The target is the MIP18 family-like domain-containing protein, a bacterial protein whose sequence here may be one domain of a longer chain.

Target sequence: MSETLEMKPASEEELREALYDVVDPELGIDVVNLGLIYGIHIDDSNVATIDMTLTSAACPLTDVIEDQAKSATDGLVSELRINWVWMPPWGPDKITDDGREQLRALGFNV

Starting design, a nanobody numbered straight along its chain rather than by an antibody scheme: QVQLVESGGGLVQAEGSLRLSCLVSGDIPAKYTMGWYRQAPGKQREFVARIYYHGRENYADSVRGRFTISKDNSKKTLYLQMGSLQPEDTAVYYCRLRDSRAYWGQGTQVTVSS

Folding the sequences together gives this model.
């Protein structure tokens, strides 16, 4: 049996799947479907850095999103970091088809 | 569309065990991730356990070592084996399946008495 199976480096796909659990608290939609993930980086020490943007500049939301992301990726990485970025500017064209469907179900015109 | 039906909830004494089931039916995608979430009264829904399509398991710290997620692909059923249950594990437990969309079950109540 492998003694270090749980310590294998996380893949970008595994991290993206976990990030579906991270929800924008104002919209109730996950950060992946909102198109807020600009990059996923994993270093040699299994530390993940997520380049993430915002639909608005709300300071309390960053703390909530960071807490959710750390909880969701527990056991996948040695550390999770969020690098908040503004370039390229976020626009509605980054929302996935499933994200638009969820927003429409909530009453948004998208 | 995908339907999820949870079962196996109920009343159990502290230190007891319970096994939850989630039956998946409908147009099941080729690749998906499944998980268990829970919501206690007055609290937000929280992650409990996840199993990726390639079999890697991930657990919240609060349940690691006590709960085991597993699936039986032939029965299209996800399981959560819960051991060493404590009153703080009392919640409605939800099954979730995700490919590009999330599908949720209706939930099953677990109550742990002291």
């Amino acid at each position: 049996m492998s003694e270090t199976l749980e310590m294998k480096p996380a893949s970008e796909e595994e991290l993206r799947e976990a990030l579906y659990d991270v929800v924008d608290p104002e919209l109730g939609i996950d950060v992946v479907n909102l198109g807020l993930i600009y990059g996923i980086h994993i270093d040699d020490s299994n530390v993940a850095t997520i380049d993430m943007t915002l639909t608005s500049a709300a300071c309390p939301l960053t703390d909530v999103i960071e807490d959710q992301a750390k909880s969701a990726t527990d056991g996948l990485v040695s550390e999770l970091r969020i690098n908040w970025v503004w370039m390229p500017p976020w626009g509605p064209d980054k929302i996935t088809d499933d994200g638009r469907e969820q927003l429409r179900a909530l009453g948004f015109n998208v | 569309q995908v339907q999820l039906v949870e079962s196996g909830g109920g009343l159990v004494q502290a230190e007891g065990s319970l096994r939850l089931s989630c039956l998946v039916s409908g147009d099941i995608p080729a690749k998906y991730t499944m998980g268990w979430y829970r919501q206690a009264p007055g609290k937000q829904r929280e992650f409990v356990a996840r199993i990726y399509y390639h079999g890697r398991e991930n657990y919240a710290d609060s349940v690691r070592g006590r709960f085991t997620i597993s699936k039986d692909n032939s029965k299209k059923t996800l399981y959560l084996q819960m051991g060493s249950l404590q009153p703080e594990d009392t919640a409605v437990y939800y099954c979730r399946l995700r490919d590009s969309r999330a599908y949720w079950g209706q939930g099953t109540q677990v109550t742990v008495s002291s």

Every structure and every effect on binding described here was computed with a structure prediction model that judged the interface; nothing was measured.

Trial 1 made one substitution in the starting design, R98→K in CDR3. Model output for R98→K: strongly impaired binding to the target. The working design therefore stayed as it was. R98 had packed on the target's Y20, and with lysine there the model no longer settled on a trustworthy placement, so no new contacts can be read. Lysine keeps the positive charge, so charge alone was probably not enough; arginine's broader, flatter end group likely suits an aromatic neighbor better.

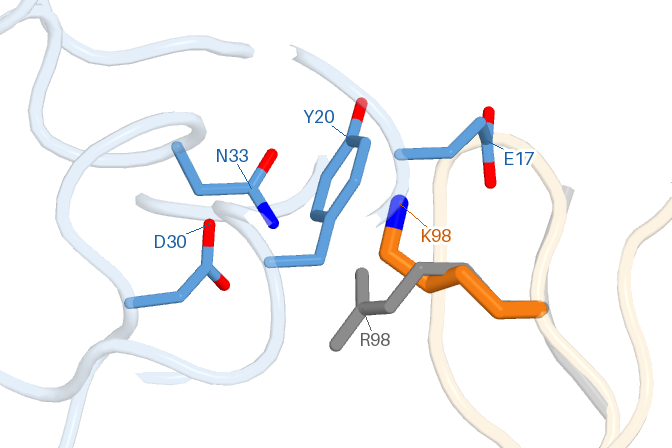
Close-up of R98→K laid onto the earlier design's pose, with the old side chain in gray, the new one in orange and the target's E17, Y20, D30 and N33 in blue. Each close-up shows one of several predicted models, with close polar atoms joined by dashes; a bond that most other predictions lack is treated as absent in the text.

Trial 2 tested R56→K in CDR2. It seems that R56→K, when placed in the working design, is highly unfavorable to predicted binding, and it was not kept. R56 had formed a salt bridge with the target's E14 and packed on both E14 and L76. The lysine version gave no dependable pose. Since lysine could in principle still pair with an acid, the likelier loss is the arginine's larger packing surface.

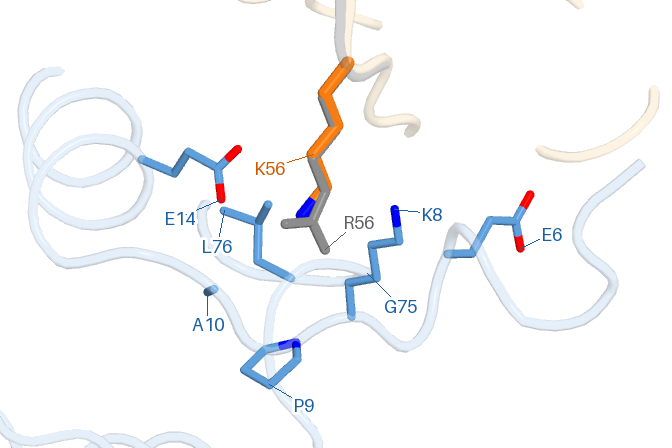
Close-up of R56→K laid onto the earlier design's pose, with the target's E6, K8, P9, A10, E14, G75 and L76.

Trial 3 tested R50→Y, also in CDR2. When R50→Y is applied, predicted contact with the target should weaken greatly. The substitution was dropped. R50 had made a salt bridge with the target's D21 and packed on A18, whereas the tyrosine variant could not be placed with confidence. Tyrosine is sizeable but carries no positive charge, so D21 was probably left without its partner.

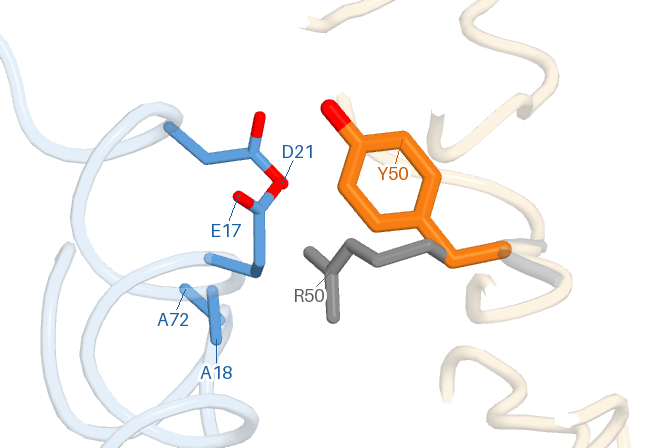
Close-up of R50→Y laid onto the earlier design's pose, with the target's E17, A18, D21 and A72.

Trial 4 combined two substitutions, R50→E in CDR2 and R101→N in CDR3. Predicted affinity after the pair stands far below that of the working design, which carried on unchanged. R50 had the contacts just described. R101 had salt bridges with the target's D98 and E101, packed on D98, and made a hydrogen bond to it through its own backbone. Neither new residue had a pose worth interpreting. Glutamate at 50 would put a negative charge where D21 already has one, a plausible source of repulsion, but the two changes can't be separated here.

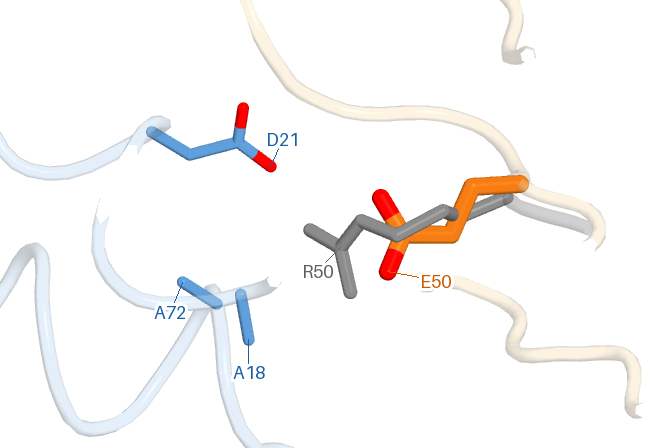
Close-up of R50→E laid onto the earlier design's pose, with the target's A18, D21 and A72.

Trial 5 tested T33→Y in CDR1. Think of T33→Y as a severe downgrade to predicted binding; it was left out. T33 had packed on the target's E17, and the tyrosine variant lost any confident placement. Tyrosine is much bulkier than threonine, so crowding near E17 is a reasonable guess, though no more than that.

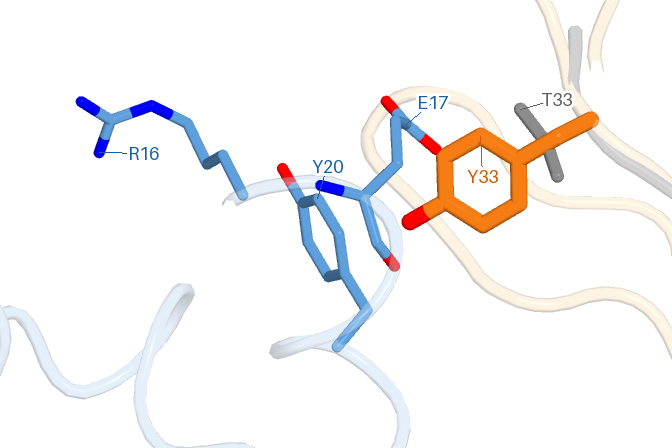
Close-up of T33→Y laid onto the earlier design's pose, with the target's R16, E17 and Y20.

Trial 6 tested P29→A in CDR1. For binding to the target, P29→A is predicted to be neutral, and the working design kept its proline. Neither residue had a lasting contact with the target, which fits the lack of effect.

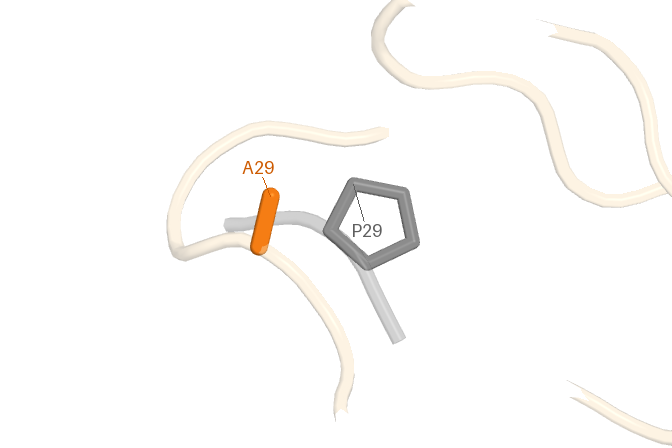
Close-up of P29→A, where no target residue is close enough to be drawn.

Trial 7 tested R96→K in CDR3. Model output for R96→K: improved binding to the target. K96 was carried forward into the working design. Arginine had formed a salt bridge with the target's D21, and lysine formed one too. Keeping the positive charge probably explains why the swap was tolerated, but the contacts don't show why it came out ahead.

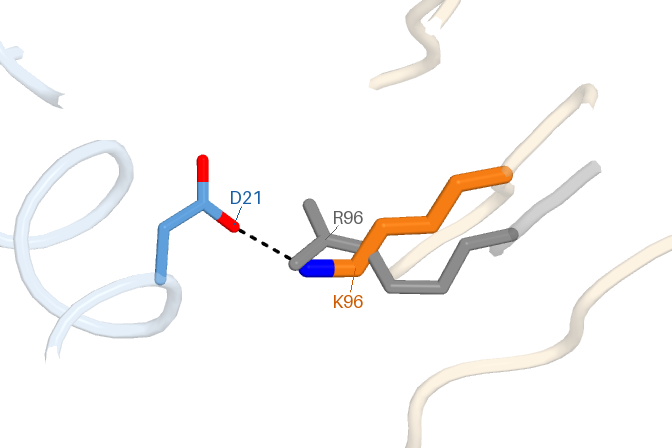
Close-up of R96→K, with the target's D21.

Trial 8 paired two CDR2 substitutions, R50→H and Y52→V. It seems that this pair, when placed in the working design, is highly unfavorable to predicted binding, so both were discarded. By now R50 held D21 by a salt bridge, packed on A18, and made a side-chain hydrogen bond to the backbone of the target's A72. Y52 packed on the target's E14 and E17 and hydrogen-bonded to the backbone of E14. The model found no reliable pose for the double variant. Valine has neither a ring nor a polar group to replace what tyrosine offered, but the histidine may have done as much harm.

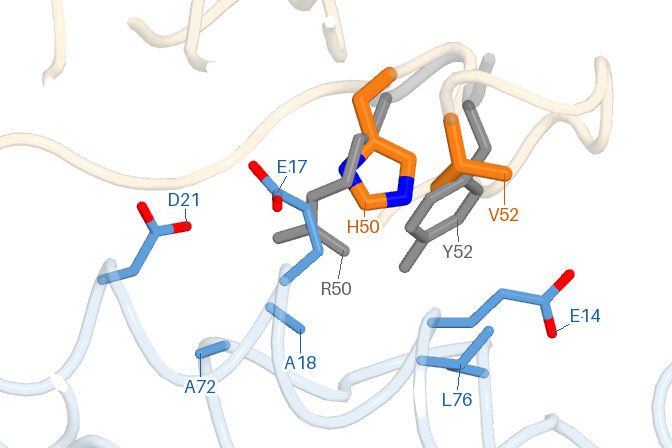
Close-up of R50→H and Y52→V laid onto the earlier design's pose, with the target's E14, E17, A18, D21, A72 and L76.

Trial 9 tested E57→L in CDR2. When E57→L is applied, predicted contact with the target should strengthen. L57 joined K96 in the working design. Position 57 had no steady contact with the target before or after. The visible change was next door, where the binder's N58 gained a side-chain hydrogen bond to the backbone of the target's G75. The benefit may therefore be indirect, although one new bond is thin evidence.

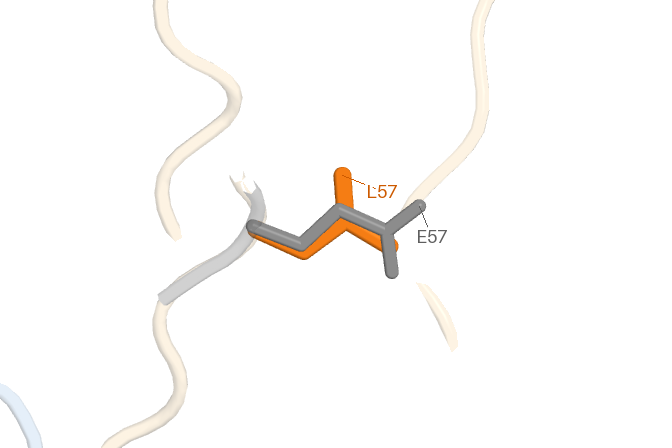
Close-up of E57→L, where no target residue is close enough to be drawn.

Trial 10 tested Y52→G in CDR2, this time alone. Predicted affinity after Y52→G stands far below that of the working design, and Y52 stayed. The tyrosine had still been packing on E14 and E17 and hydrogen-bonding to the backbone of E14. Glycine has no side chain to do either, which probably accounts for the collapse into an uncertain pose.

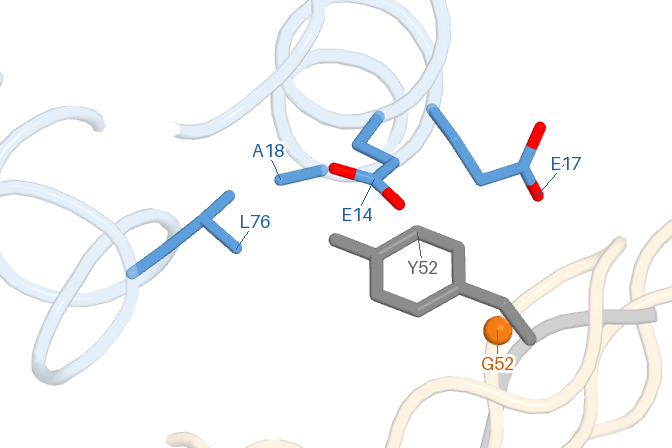
Close-up of Y52→G laid onto the earlier design's pose, with the target's E14, E17, A18 and L76.

Trial 11 tested R98→Y in CDR3. Think of R98→Y as a severe downgrade to predicted binding; it went no further. In the current design R98 packed on the target's E17 and Y20 and formed a salt bridge with E17. The tyrosine variant had no convincing placement. Tyrosine brings a ring but no positive charge, so it could not have replaced the pairing with E17.

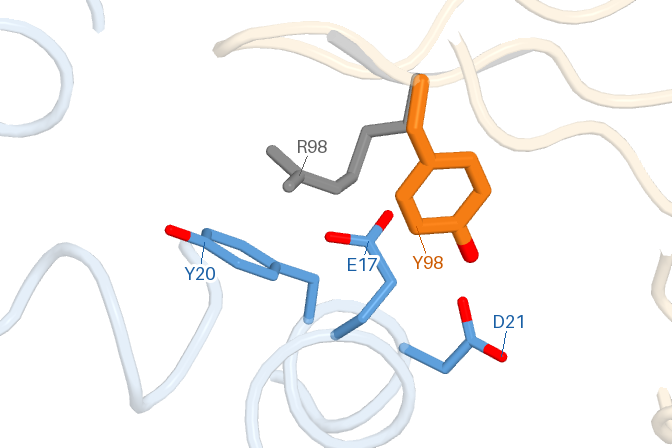
Close-up of R98→Y laid onto the earlier design's pose, with the target's E17, Y20 and D21.

Trial 12 combined P29→D in CDR1 with Y52→F in CDR2. For binding to the target, the pair is predicted to be beneficial. Both D29 and F52 entered the working design. Position 29 still had no steady contact with the target. F52 gave up tyrosine's hydrogen bond to the E14 backbone, kept its packing on E14 and E17, and added packing on L76. Elsewhere, the binder's F47 and A60 began packing on the target's D74, while D61 stopped doing so. Phenylalanine's greasier ring plausibly suits L76, but the gain belongs to the pair, not to either change alone.

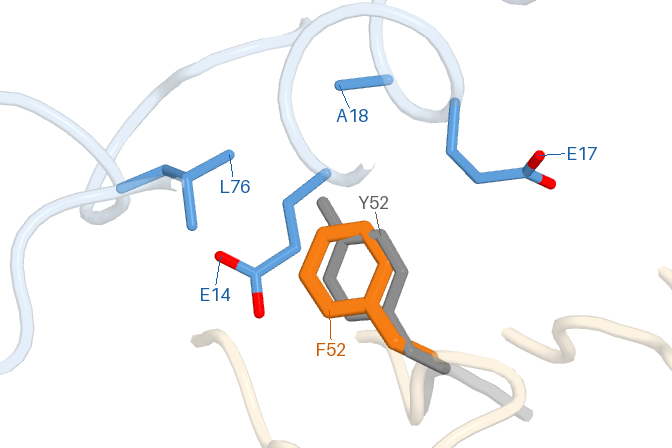
Close-up of Y52→F, with the target's E14, E17, A18 and L76.

Trial 13 combined F52→I and Y59→F, both in CDR2. Model output for the pair: strongly impaired binding to the target. Neither was retained. I52 still packed on E14 and E17 but lost L76. At 59, both the old and new residues only grazed the target around D74 and G75, with phenylalanine also brushing T4. The binder's T33 lost its packing on E17, F47 its packing on D74, and H54 its hydrogen bond to E14. N58 gained a hydrogen bond to E14, but R56 ended up near the like-charged K8. Isoleucine is greasy without being aromatic, so the missing ring may matter, with the caveat that Y59→F came along.

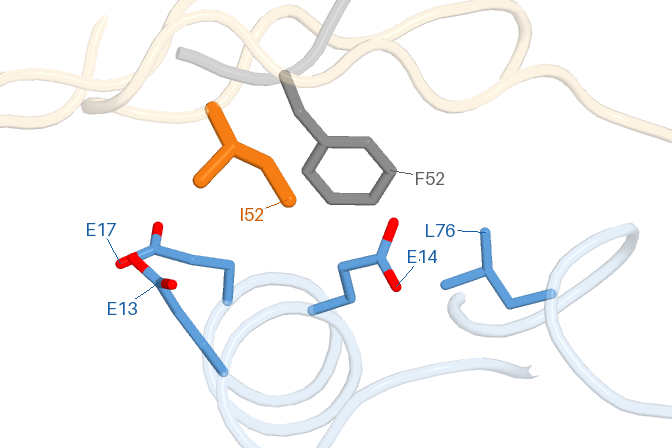
Close-up of F52→I, with the target's E13, E14, E17 and L76.

Trial 14 combined F52→L and H54→S in CDR2. It seems that this pair, when placed in the working design, is unfavorable to predicted binding, a clear loss but not among the largest. F52 and H54 stayed. L52 kept E14 and E17 but not L76, and S54 kept a hydrogen bond to E14 but not the packing. T33 and F47 again lost their packing on E17 and D74, and Y53 exchanged its hydrogen bond to E13 for a backbone one to E17. R56 packed on L76 and R98 formed a salt bridge with D30, evidently without making up the difference. Both new side chains lack a ring, which may explain the reduced packing.

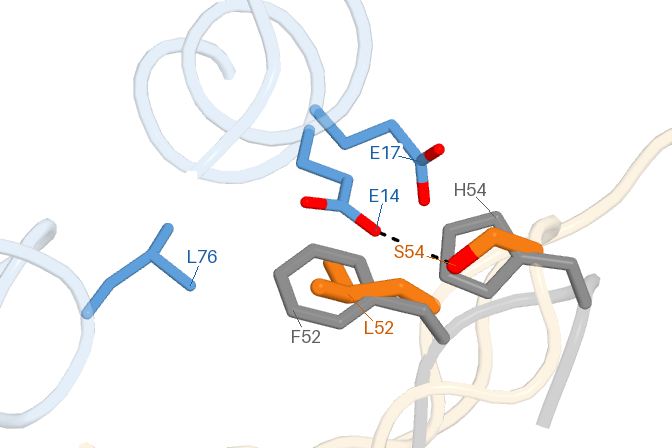
Close-up of F52→L and H54→S, with the target's E14, E17 and L76.

Trial 15 tested N58→L in CDR2. When N58→L is applied, predicted contact with the target should weaken greatly. N58 was kept. Its side chain had hydrogen-bonded to the backbone of the target's D74 and packed on L76; L58 packed only on G75. R56 gained packing on L76, but T33 lost a hydrogen bond to E17, F47 its packing on D74, and R50 its packing on A18. Leucine can't hydrogen-bond through its side chain, so the link to D74 had no substitute.

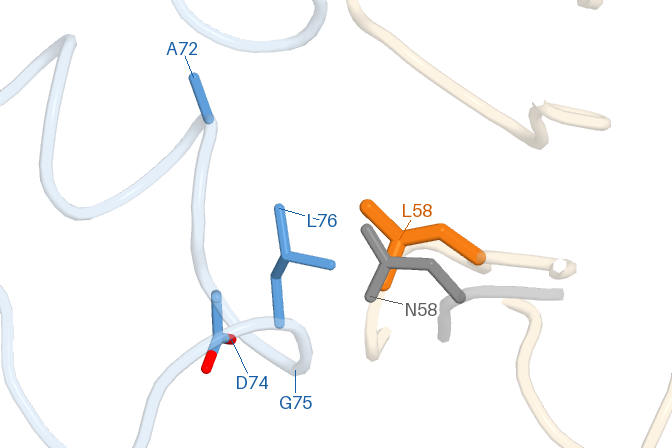
Close-up of N58→L, with the target's A72, D74, G75 and L76.

Trial 16 tested F52→T in CDR2, alone. Predicted affinity after F52→T stands far below that of the working design, so F52 held its place. The phenylalanine had packed on E14, E17 and L76, and the threonine variant yielded no pose to rely on. Threonine is small and partly polar, probably too little to cover the same surface.

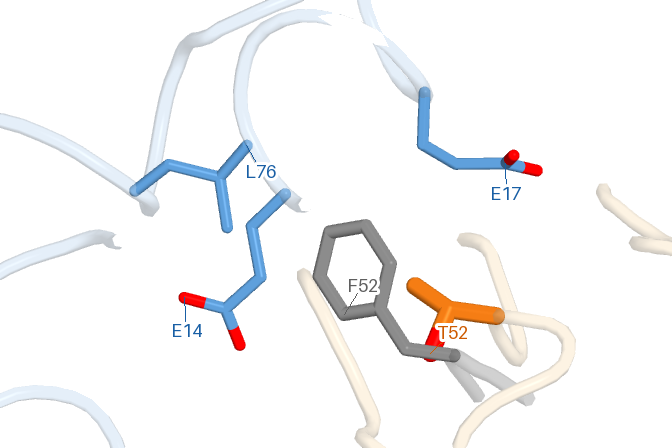
Close-up of F52→T laid onto the earlier design's pose, with the target's E14, E17 and L76.

Trial 17 tested S100→K in CDR3. Think of S100→K as a neutral edit for predicted binding; the serine remained. Both residues made only marginal contact with the target's D98. Lysine might have been expected to pair with that acid, but no salt bridge appeared.

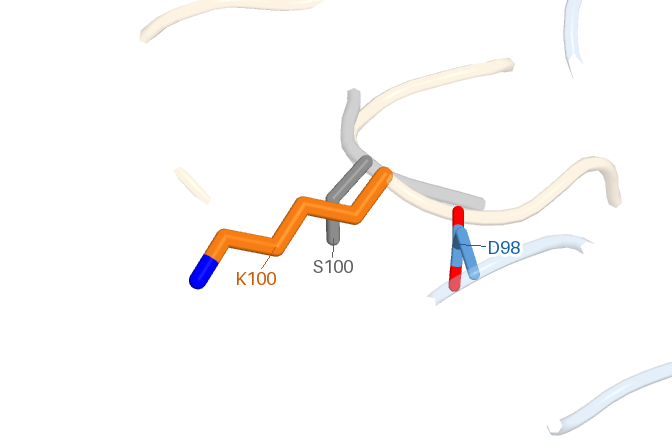
Close-up of S100→K, with the target's D98.

Trial 18 tested R98→Y again, now in the updated working design. For binding to the target, R98→Y is predicted to be highly detrimental, and R98 stayed. It had kept its salt bridge with E17 and its packing on Y20, and tyrosine once more left no confident pose. The missing positive charge remains the simplest explanation.

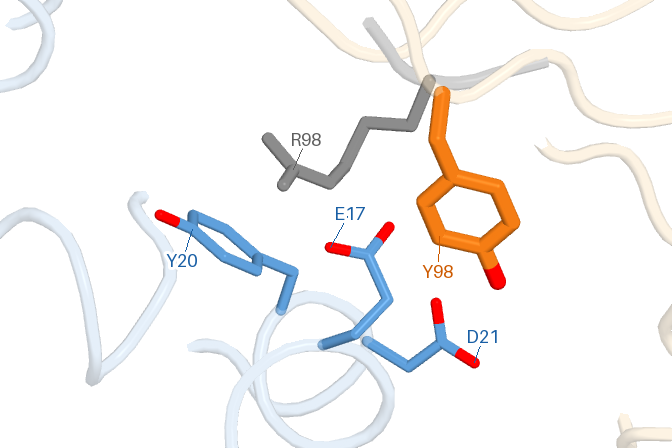
Close-up of R98→Y laid onto the earlier design's pose, with the target's E17, Y20 and D21.

Trial 19 combined F52→S and Y53→R in CDR2. Model output for the pair: strongly impaired binding to the target. Both were rejected. F52 had its packing on E14, E17 and L76, while Y53 packed on the target's E13 and hydrogen-bonded to it. Neither replacement could be placed reliably. Serine is far too small to stand in for a phenylalanine ring, though the share owed to Y53→R is unknown.

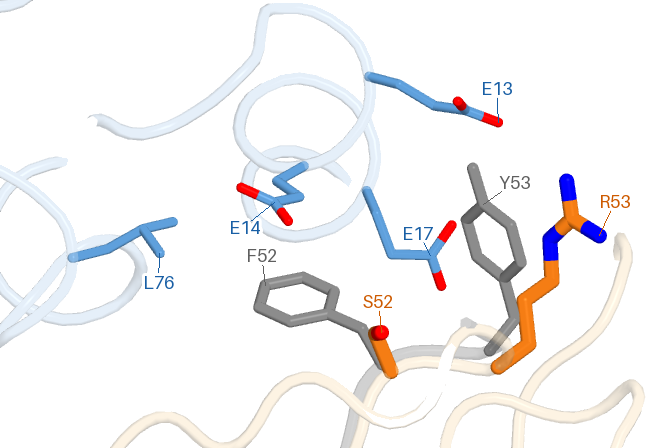
Close-up of F52→S and Y53→R laid onto the earlier design's pose, with the target's E13, E14, E17 and L76.

The best design overall was the one from trial 12, carrying P29→D, Y52→F, E57→L and R96→K, and it was predicted to bind far better than the start.

Final sequence: QVQLVESGGGLVQAEGSLRLSCLVSGDIDAKYTMGWYRQAPGKQREFVARIFYHGRLNYADSVRGRFTISKDNSKKTLYLQMGSLQPEDTAVYYCKLRDSRAYWGQGTQVTVSS

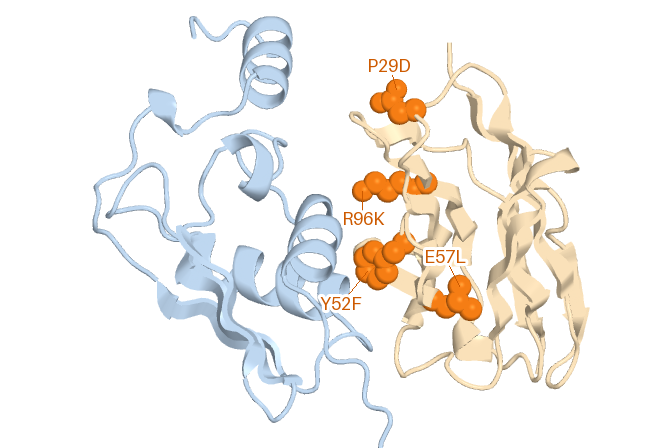
The whole final complex, with the target in pale blue, the binder in pale orange and the side chains that differ from the start as orange spheres.

So what does this target want from a binder? The site is rich in acids, and the predictions favor meeting them with well-placed positive charge. R50 pairs with D21, and no replacement tried there held up, with tyrosine the clean single test. R56 pairs with E14, and R98 pairs with E17 while packing on Y20. At both of those positions even lysine was predicted to be much worse, so keep arginine. Position 96 is the exception: lysine also reaches D21 and was favored over arginine. R101 pairs with E101 in the final model, but it was changed only alongside R50, so its own weight is unknown.

Position 52 wants an aromatic ring against E14, E17 and L76. Glycine and threonine each failed badly alone; valine, isoleucine, leucine and serine also lost, but always with a second change. Phenylalanine looks at least as good as tyrosine, with the doubt that it arrived together with P29→D. Keep N58 polar so that its side chain can reach the backbone of D74, and keep T33 small beside E17, since tyrosine there was predicted to be very costly. Y53 and H54 contact E13 and E14, but were never tested alone.

Positions off the main contacts are freer. P29→A and S100→K changed little, and E57→L helped without touching the target itself. What the predictions advise against is trimming the ring at 52, removing the charge at 50 or 98, or assuming that lysine can always replace arginine.